Biochemist: An arginine sits right beside another on a loop of our target, a plasmid stabilization protein from Micrococcales.

The target reads: MTARRVVSTRRADEDIVRALEGYLEAEAREAASDLIQALQDARDLLSMHPSLGSARHAAETGILELRSLALRRFPFILFYTDDADAVRIHRVLHSSRDLPAELTGD

The starting antibody Fv reads: VH: QVQLVQSGAEVKKPGASVKVSCKASGYTSTRYYMHWVRQAPGQGLEWMGEIRSRHDRRNYNEKFNTRVTMTRDTSTSTVYMELSSLRSEDTAVYYCVLEEIKDPTYAEYYWGQGTTVTVSS VL: DIQLTQSPSFLSASVGDRVTITCSASTSIYNLEWYQQKPGKAPKLLIYTADKLESGVPSRFSGSGSGTEFTLTISSLQPEDFATYYCHQLSINTATFGQGTKLEIK

Modelled complex:
Amino acid sequence: MTARRVVSTRRADEDIVRALEGYLEAEAREAASDLIQALQDARDLLSMHPSLGSARHAAETGILELRSLALRRFPFILFYTDDADAVRIHRVLHSSRDLPAELTGD
Amino acid sequence: QVQLVQSGAEVKKPGASVKVSCKASGYTSTRYYMHWVRQAPGQGLEWMGEIRSRHDRRNYNEKFNTRVTMTRDTSTSTVYMELSSLRSEDTAVYYCVLEEIKDPTYAEYYWGQGTTVTVSS
Amino acid sequence: DIQLTQSPSFLSASVGDRVTITCSASTSIYNLEWYQQKPGKAPKLLIYTADKLESGVPSRFSGSGSGTEFTLTISSLQPEDFATYYCHQLSINTATFGQGTKLEIK
């Protein structure tokens, strides 16, 4: 397996900041630290295994190469594509959100 | 290979306490959670709580929060679950369950053999 | 606090039947698991992340769903599939099982 470069969009970085701020506002510092680690581990996983994520959102969004990787213990999903130049994380969304709307409308 | 061996069956009277042990072997010292799950006769699975491999963090199901205590003895690789103020409805098989974290999307689960606790007057 | 409600609680079916079991969550979740439990045995993981088949599980088992509604399907029921089935979700602070669906031979 050849490691792929993994990058995140500005929107994905904003999503991550929002997620972390939610835990910090709730004084859940250990959970915030665990989320940071889970996101770093997920980047490493995608670098080695870019096709691991589910394609189940591709049809309903019309984004053919869209894949999702759900964090096991957190309600957050990484939405990414395996692009020619890099694996690109587009969004990091809470599972309670209207995912089709978030992925196509925003 | 991972093995979880639990302490033997217990018969208790209402109002007493029970402490069930779970000795784990064959797992790595990486990240894991030890869960306790019970099943009353003819009933479903009920999660009681968990203890984390690092930082000794515990999360209890609110239903049991005032009556359950989970502890760990790292020198013997043993986890304990103590349930106090026992009632007849606490009669159940109690399982320890090791959640061994493999990556941020996947974990492997290993179940102990179960410990029958009977609460009767 | 996340609650999982399975439907039906009890199902009678014949070998060869297609069986469908549903799980409804009180809030939107993403990482839904399905377990099979036979009498006197510890539960066995069948499906993780709503739709991914655990290694060694027969392909007649499949999972689907998102948001608050999830489904386990057995495409052609075999004698060894008569068991109780549970849905399960896990978060950083808690875990929840559905109440179970007992599948009996008709």

Structural biologist: All structures and binding outcomes here are computed, not measured. Numbering is sequential along each chain; H: and L: mark the antibody's heavy and light chains, and target residues have no prefix.

Biochemist: What do P to Y at position H:104 and N to I at L:31 do to the interaction?

Structural biologist: They loosen it greatly in the prediction, so the start remains the running best. H:P104 rests against helical D41, A42 and L45 and shares a backbone hydrogen bond with R72, while L:N31 bonds to L71's backbone. The variant has no reliable structure, but tyrosine may be too bulky, and isoleucine's side chain cannot hydrogen-bond.

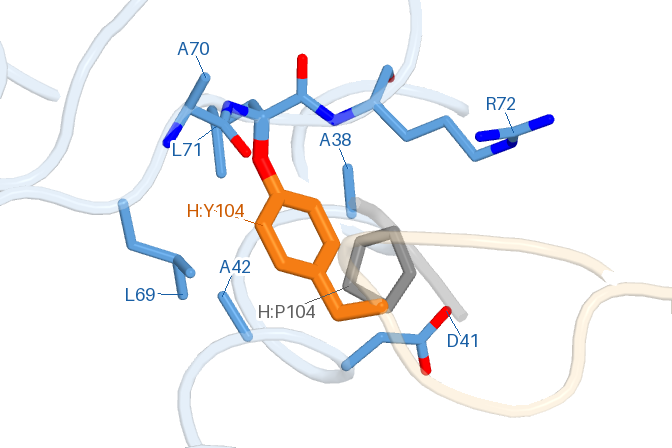
P to Y at H:104, old side chain gray and new orange, with target A38, D41, A42 and L69 to R72 in blue. Throughout, dashed lines are the polar contacts of just the one model drawn; only those that persist from model to model count as bonds in the text.

Biochemist: Is affinity lost or gained with T to S at H:105, N to E at L:31 and E to D at L:33?

Structural biologist: Predicted affinity is lost, so none stays. H:T105 touches L69, L:N31 holds L71's backbone, and L:E33 salt-bridges R72. The new contacts are uncertain; serine and aspartate may fall short of their partners.

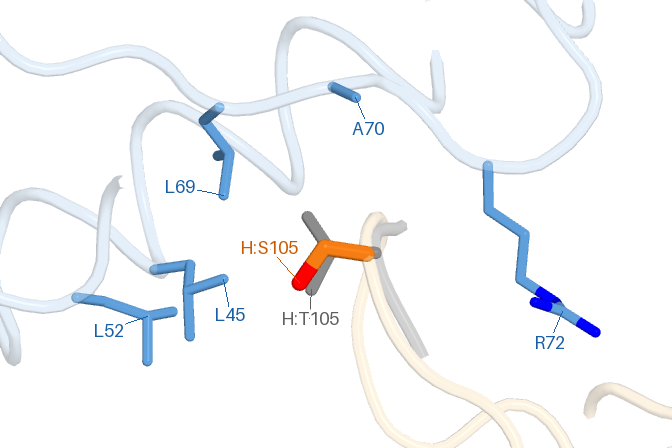
T to S at H:105, with target L45, L52, L69, A70 and R72.

Biochemist: Do S to G at L:28 and Y to E at L:30 compromise binding?

Structural biologist: No, they strengthen predicted binding, and both carry forward. Glycine keeps the backbone bond to S95 but loses serine's other contacts with S95 and S96. Glutamate gives up tyrosine's bond to S68, keeps one to H57 and salt-bridges R56. That charge pairing plausibly outweighs the losses.

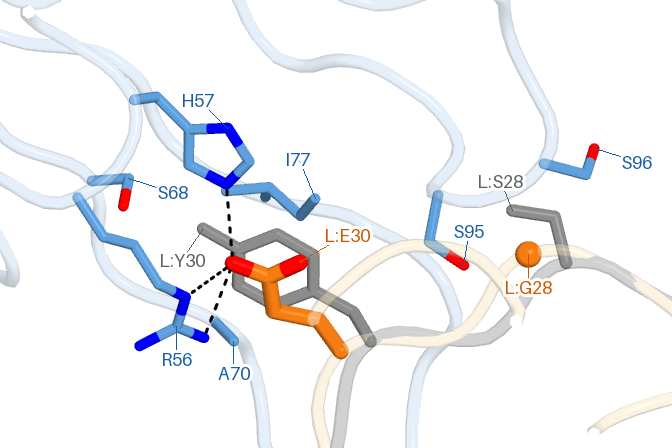
Y to E at L:30 and S to G at L:28, with target R56, H57, S68, S95 and S96.

Biochemist: Is binding worse or better with E to N at H:50 and A to W at H:107?

Structural biologist: Far worse, the prediction says, so both are dropped. Asparagine cannot keep H:E50's salt bridge to R73, and tryptophan may crowd R72 where alanine fits, though no dependable structure emerges.

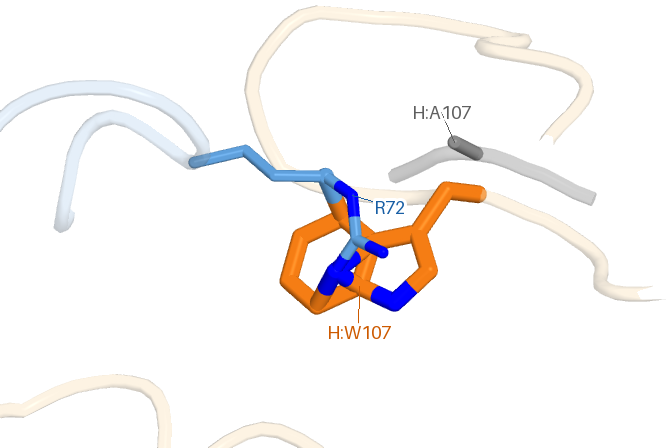
A to W at H:107, with target R72.

Biochemist: Rate T to R at H:105 with S to E at L:91 for affinity.

Structural biologist: Strongly negative, as computed; neither stays. H:T105 lies against L69, and L:S91's backbone bonds to R73. The variant's placement is uncertain, but both mutations put longer, charged side chains where room may be limited.

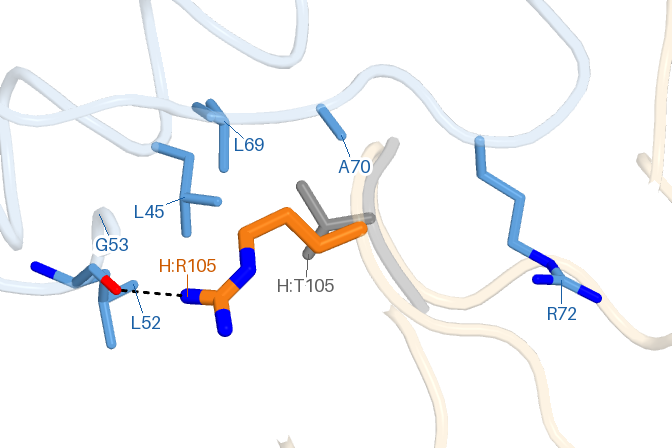
T to R at H:105, with target L45, L52, L69 and R72.

Biochemist: What's the verdict on A to V at L:50?

Structural biologist: Favorable: stronger predicted binding, and valine joins the running best. Alanine only grazes R56, whereas valine packs against it, probably filling spare space with its extra methyl groups.

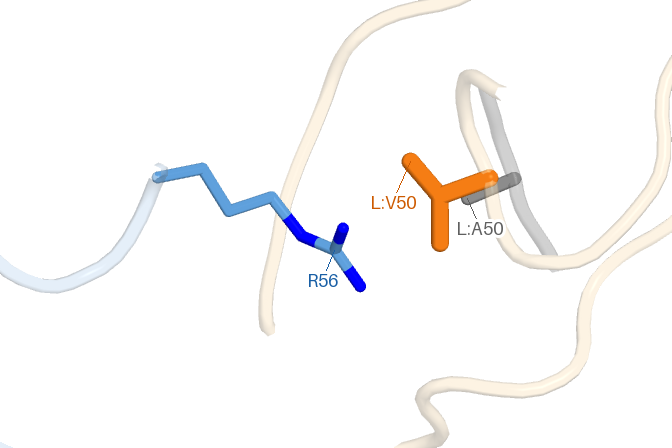
A to V at L:50, with target R56.

Biochemist: What happens to the interaction with Y to L at H:33, P to L at H:104 and E to V at L:30?

Structural biologist: It is predicted to loosen sharply, so none is kept. The original residues supply packing on R73, a close fit against the helix, and the R56 salt bridge. Valine cannot form that bridge, but without a trustworthy structure the blame is hard to divide.

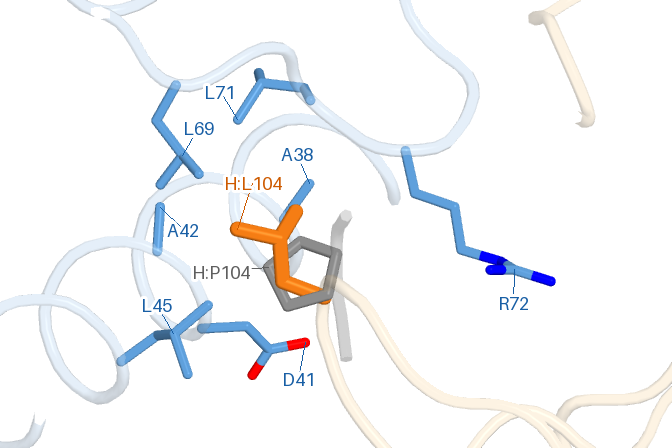
P to L at H:104, with target A38, D41, A42, L45 and R72.

Biochemist: Does the variant with D to Y at H:103 and A to D at H:107 gain or lose affinity?

Structural biologist: It loses much of its predicted affinity and is discarded. H:D103 leans on L45 and H:A107 on R72. The new arrangement is unresolved; perhaps these larger residues fit poorly, even with aspartate near an arginine.

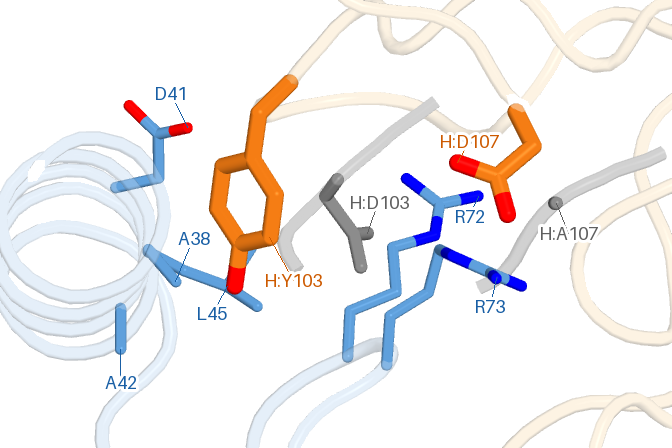
D to Y at H:103 and A to D at H:107, with target D41, L45, R72 and R73.

Biochemist: Tell me if Y to L at H:109 and I to T at L:92 compromise binding.

Structural biologist: They don't; modelled binding strengthens, and both stay. Leucine loses tyrosine's hydrogen bond to R72, and threonine merely brushes P75 where isoleucine contacts R73 and F74. Elsewhere, H:I101 meets R73 and L:N31 bonds to L71's backbone, but H:H35 and L:S91 release R73. These contacts don't readily explain the gain.

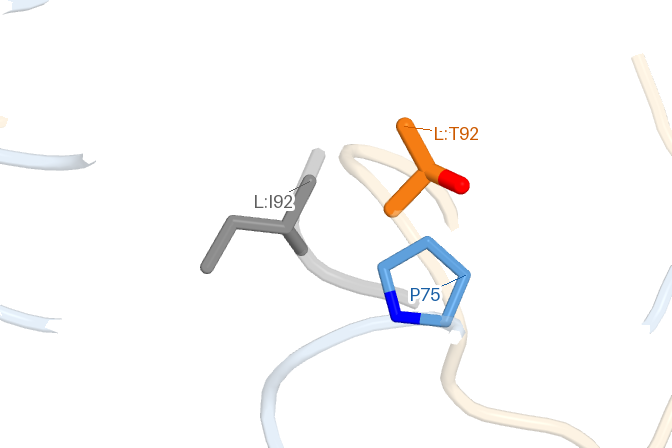
I to T at L:92, with target P75 and the old binder overlaid on the new pose.

Biochemist: Does binding get better or worse with E to S at H:99 and A to D at H:107?

Structural biologist: Much worse, by prediction, so the running best stands. H:E99 salt-bridges both R72 and R73, while serine scarcely reaches R73. H:D107 makes its own bridge to R73, which apparently cannot compensate.

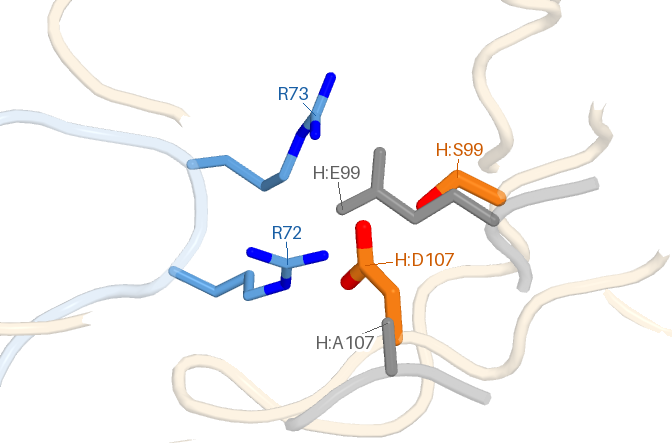
E to S at H:99 and A to D at H:107, with target R72 and R73.

Biochemist: How do you rate R to K at H:54, H to G at H:55 and K to I at H:102?

Structural biologist: Positive for predicted affinity; all three carry forward. H:K54 now skims E30, glycine gives up histidine's packing there, and H:102 has no lasting contact either way. The backbones of H:D56 and H:R57 gain bonds to E30, and H:Y33 gains one to D34, suggesting the loop settles better, although light-chain bonds to L71 and E60 disappear.

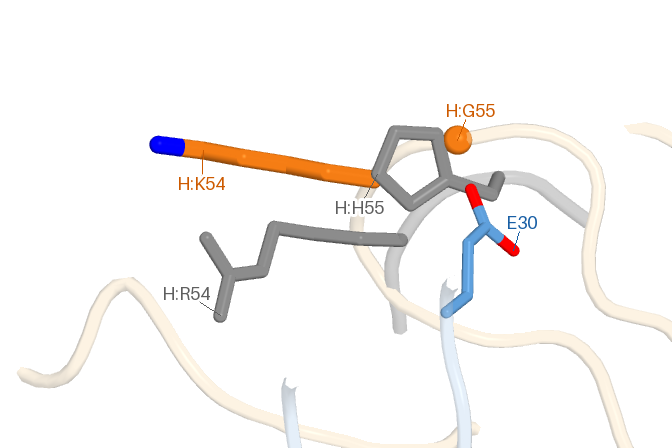
H to G at H:55 and R to K at H:54, with target E30.

Biochemist: Your verdict on E to F at L:30, N to W at L:31 and K to Y at L:52?

Structural biologist: Unfavorable: far weaker computed binding, so none stays. Phenylalanine and tryptophan offer packing in place of the R56 salt bridge and hydrogen bonds to H57 and R72's backbone, while L:52 remains peripheral. Aromatic bulk seems a poor substitute for polar pairing here.

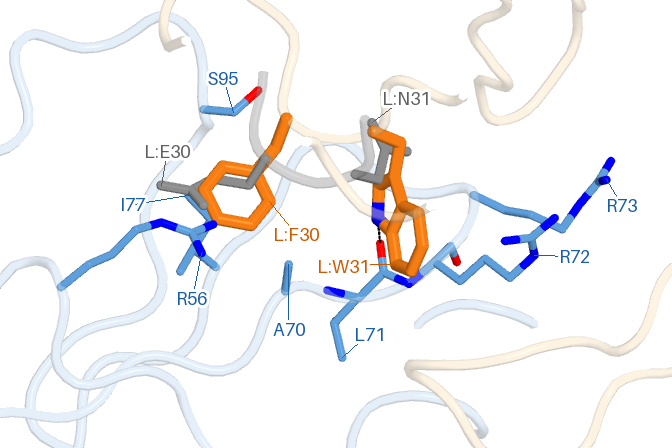
E to F at L:30 and N to W at L:31, with target R56, A70, L71, R72 and I77.

Biochemist: Say what E to R at H:99 does to the interaction.

Structural biologist: It greatly loosens the predicted interaction, so glutamate stays. No convincing structure results, but replacing the acid that bridges R72 and R73 with a positive charge probably repels both.

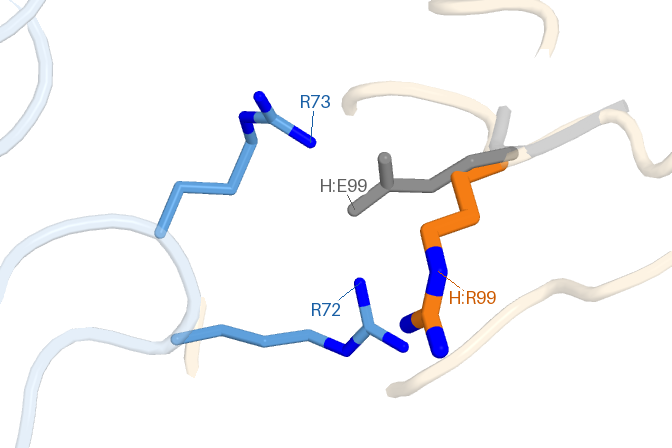
E to R at H:99, overlaid on the earlier design's pose, with target R72 and R73.

Biochemist: Does D to H at H:56 lose or gain affinity?

Structural biologist: Neither, to any notable degree in the prediction, and aspartate remains. Both residues bond to E30 through their backbone, which may explain why the side chain matters little.

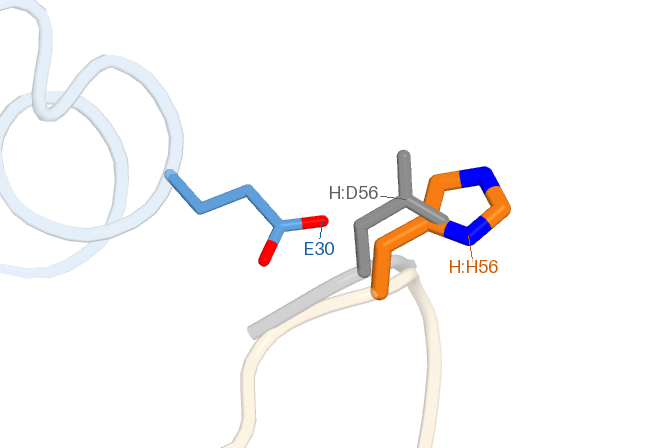
D to H at H:56, with target E30.

Biochemist: Is binding compromised by G to H at H:55 and E to Y at L:30?

Structural biologist: Yes, severely, as modelled, so neither reversion is kept. Tyrosine recovers its bond to S68 but forfeits the R56 salt bridge. Histidine, like glycine, hardly meets target E30, yet the neighboring backbone bonds to E30 vanish. Either mutation could be responsible.

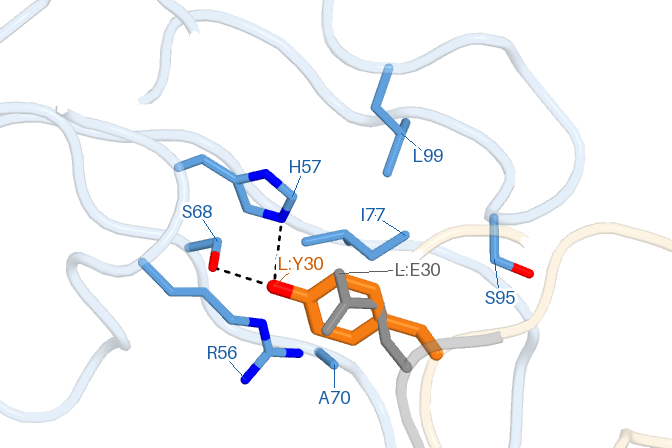
E to Y at L:30, with target R56, H57, S68, A70 and I77.

Biochemist: Which design is best overall?

Structural biologist: The one carrying H:K54, H:G55, H:I102, H:L109, L:G28, L:E30, L:V50 and L:T92, predicted to bind far better than the start. In its confidently modelled interface, L:T92 hydrogen-bonds to Y23 and R73's backbone and rests against F74.

Its sequence is: VH: QVQLVQSGAEVKKPGASVKVSCKASGYTSTRYYMHWVRQAPGQGLEWMGEIRSKGDRRNYNEKFNTRVTMTRDTSTSTVYMELSSLRSEDTAVYYCVLEEIIDPTYAELYWGQGTTVTVSS VL: DIQLTQSPSFLSASVGDRVTITCSASTGIENLEWYQQKPGKAPKLLIYTVDKLESGVPSRFSGSGSGTEFTLTISSLQPEDFATYYCHQLSTNTATFGQGTKLEIK

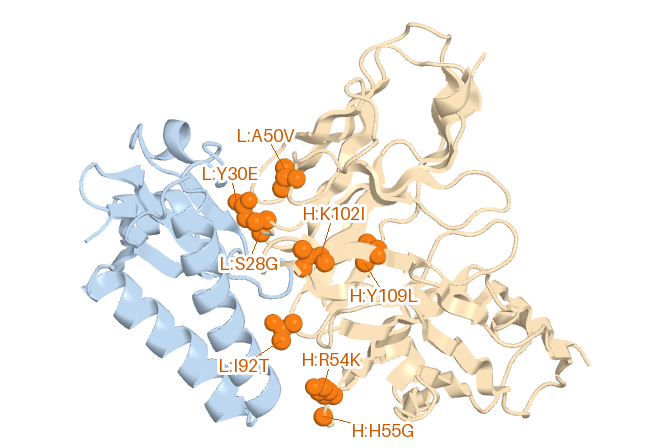
The final complex, target pale blue and binder pale orange, with side chains that differ from the start as orange spheres.

Biochemist: So what does this target want?

Structural biologist: The predictions favor acids facing its arginines: H:E99 at R72 and R73, supported by H:E50 and L:E33, and L:E30 with L:D51 at R56, where L:V50 adds hydrophobic packing. Its acidic E30 and D34 pair with H:R52, and D34 also with H:R31. Compact residues seem preferred at H:104, H:105 and H:107, and small polar ones at L:31 and L:92, though that evidence comes from combined mutations. The predictions argue against removing or reversing the charge at H:99, trading L:E30 for an uncharged, greasier residue, or enlarging those compact side chains.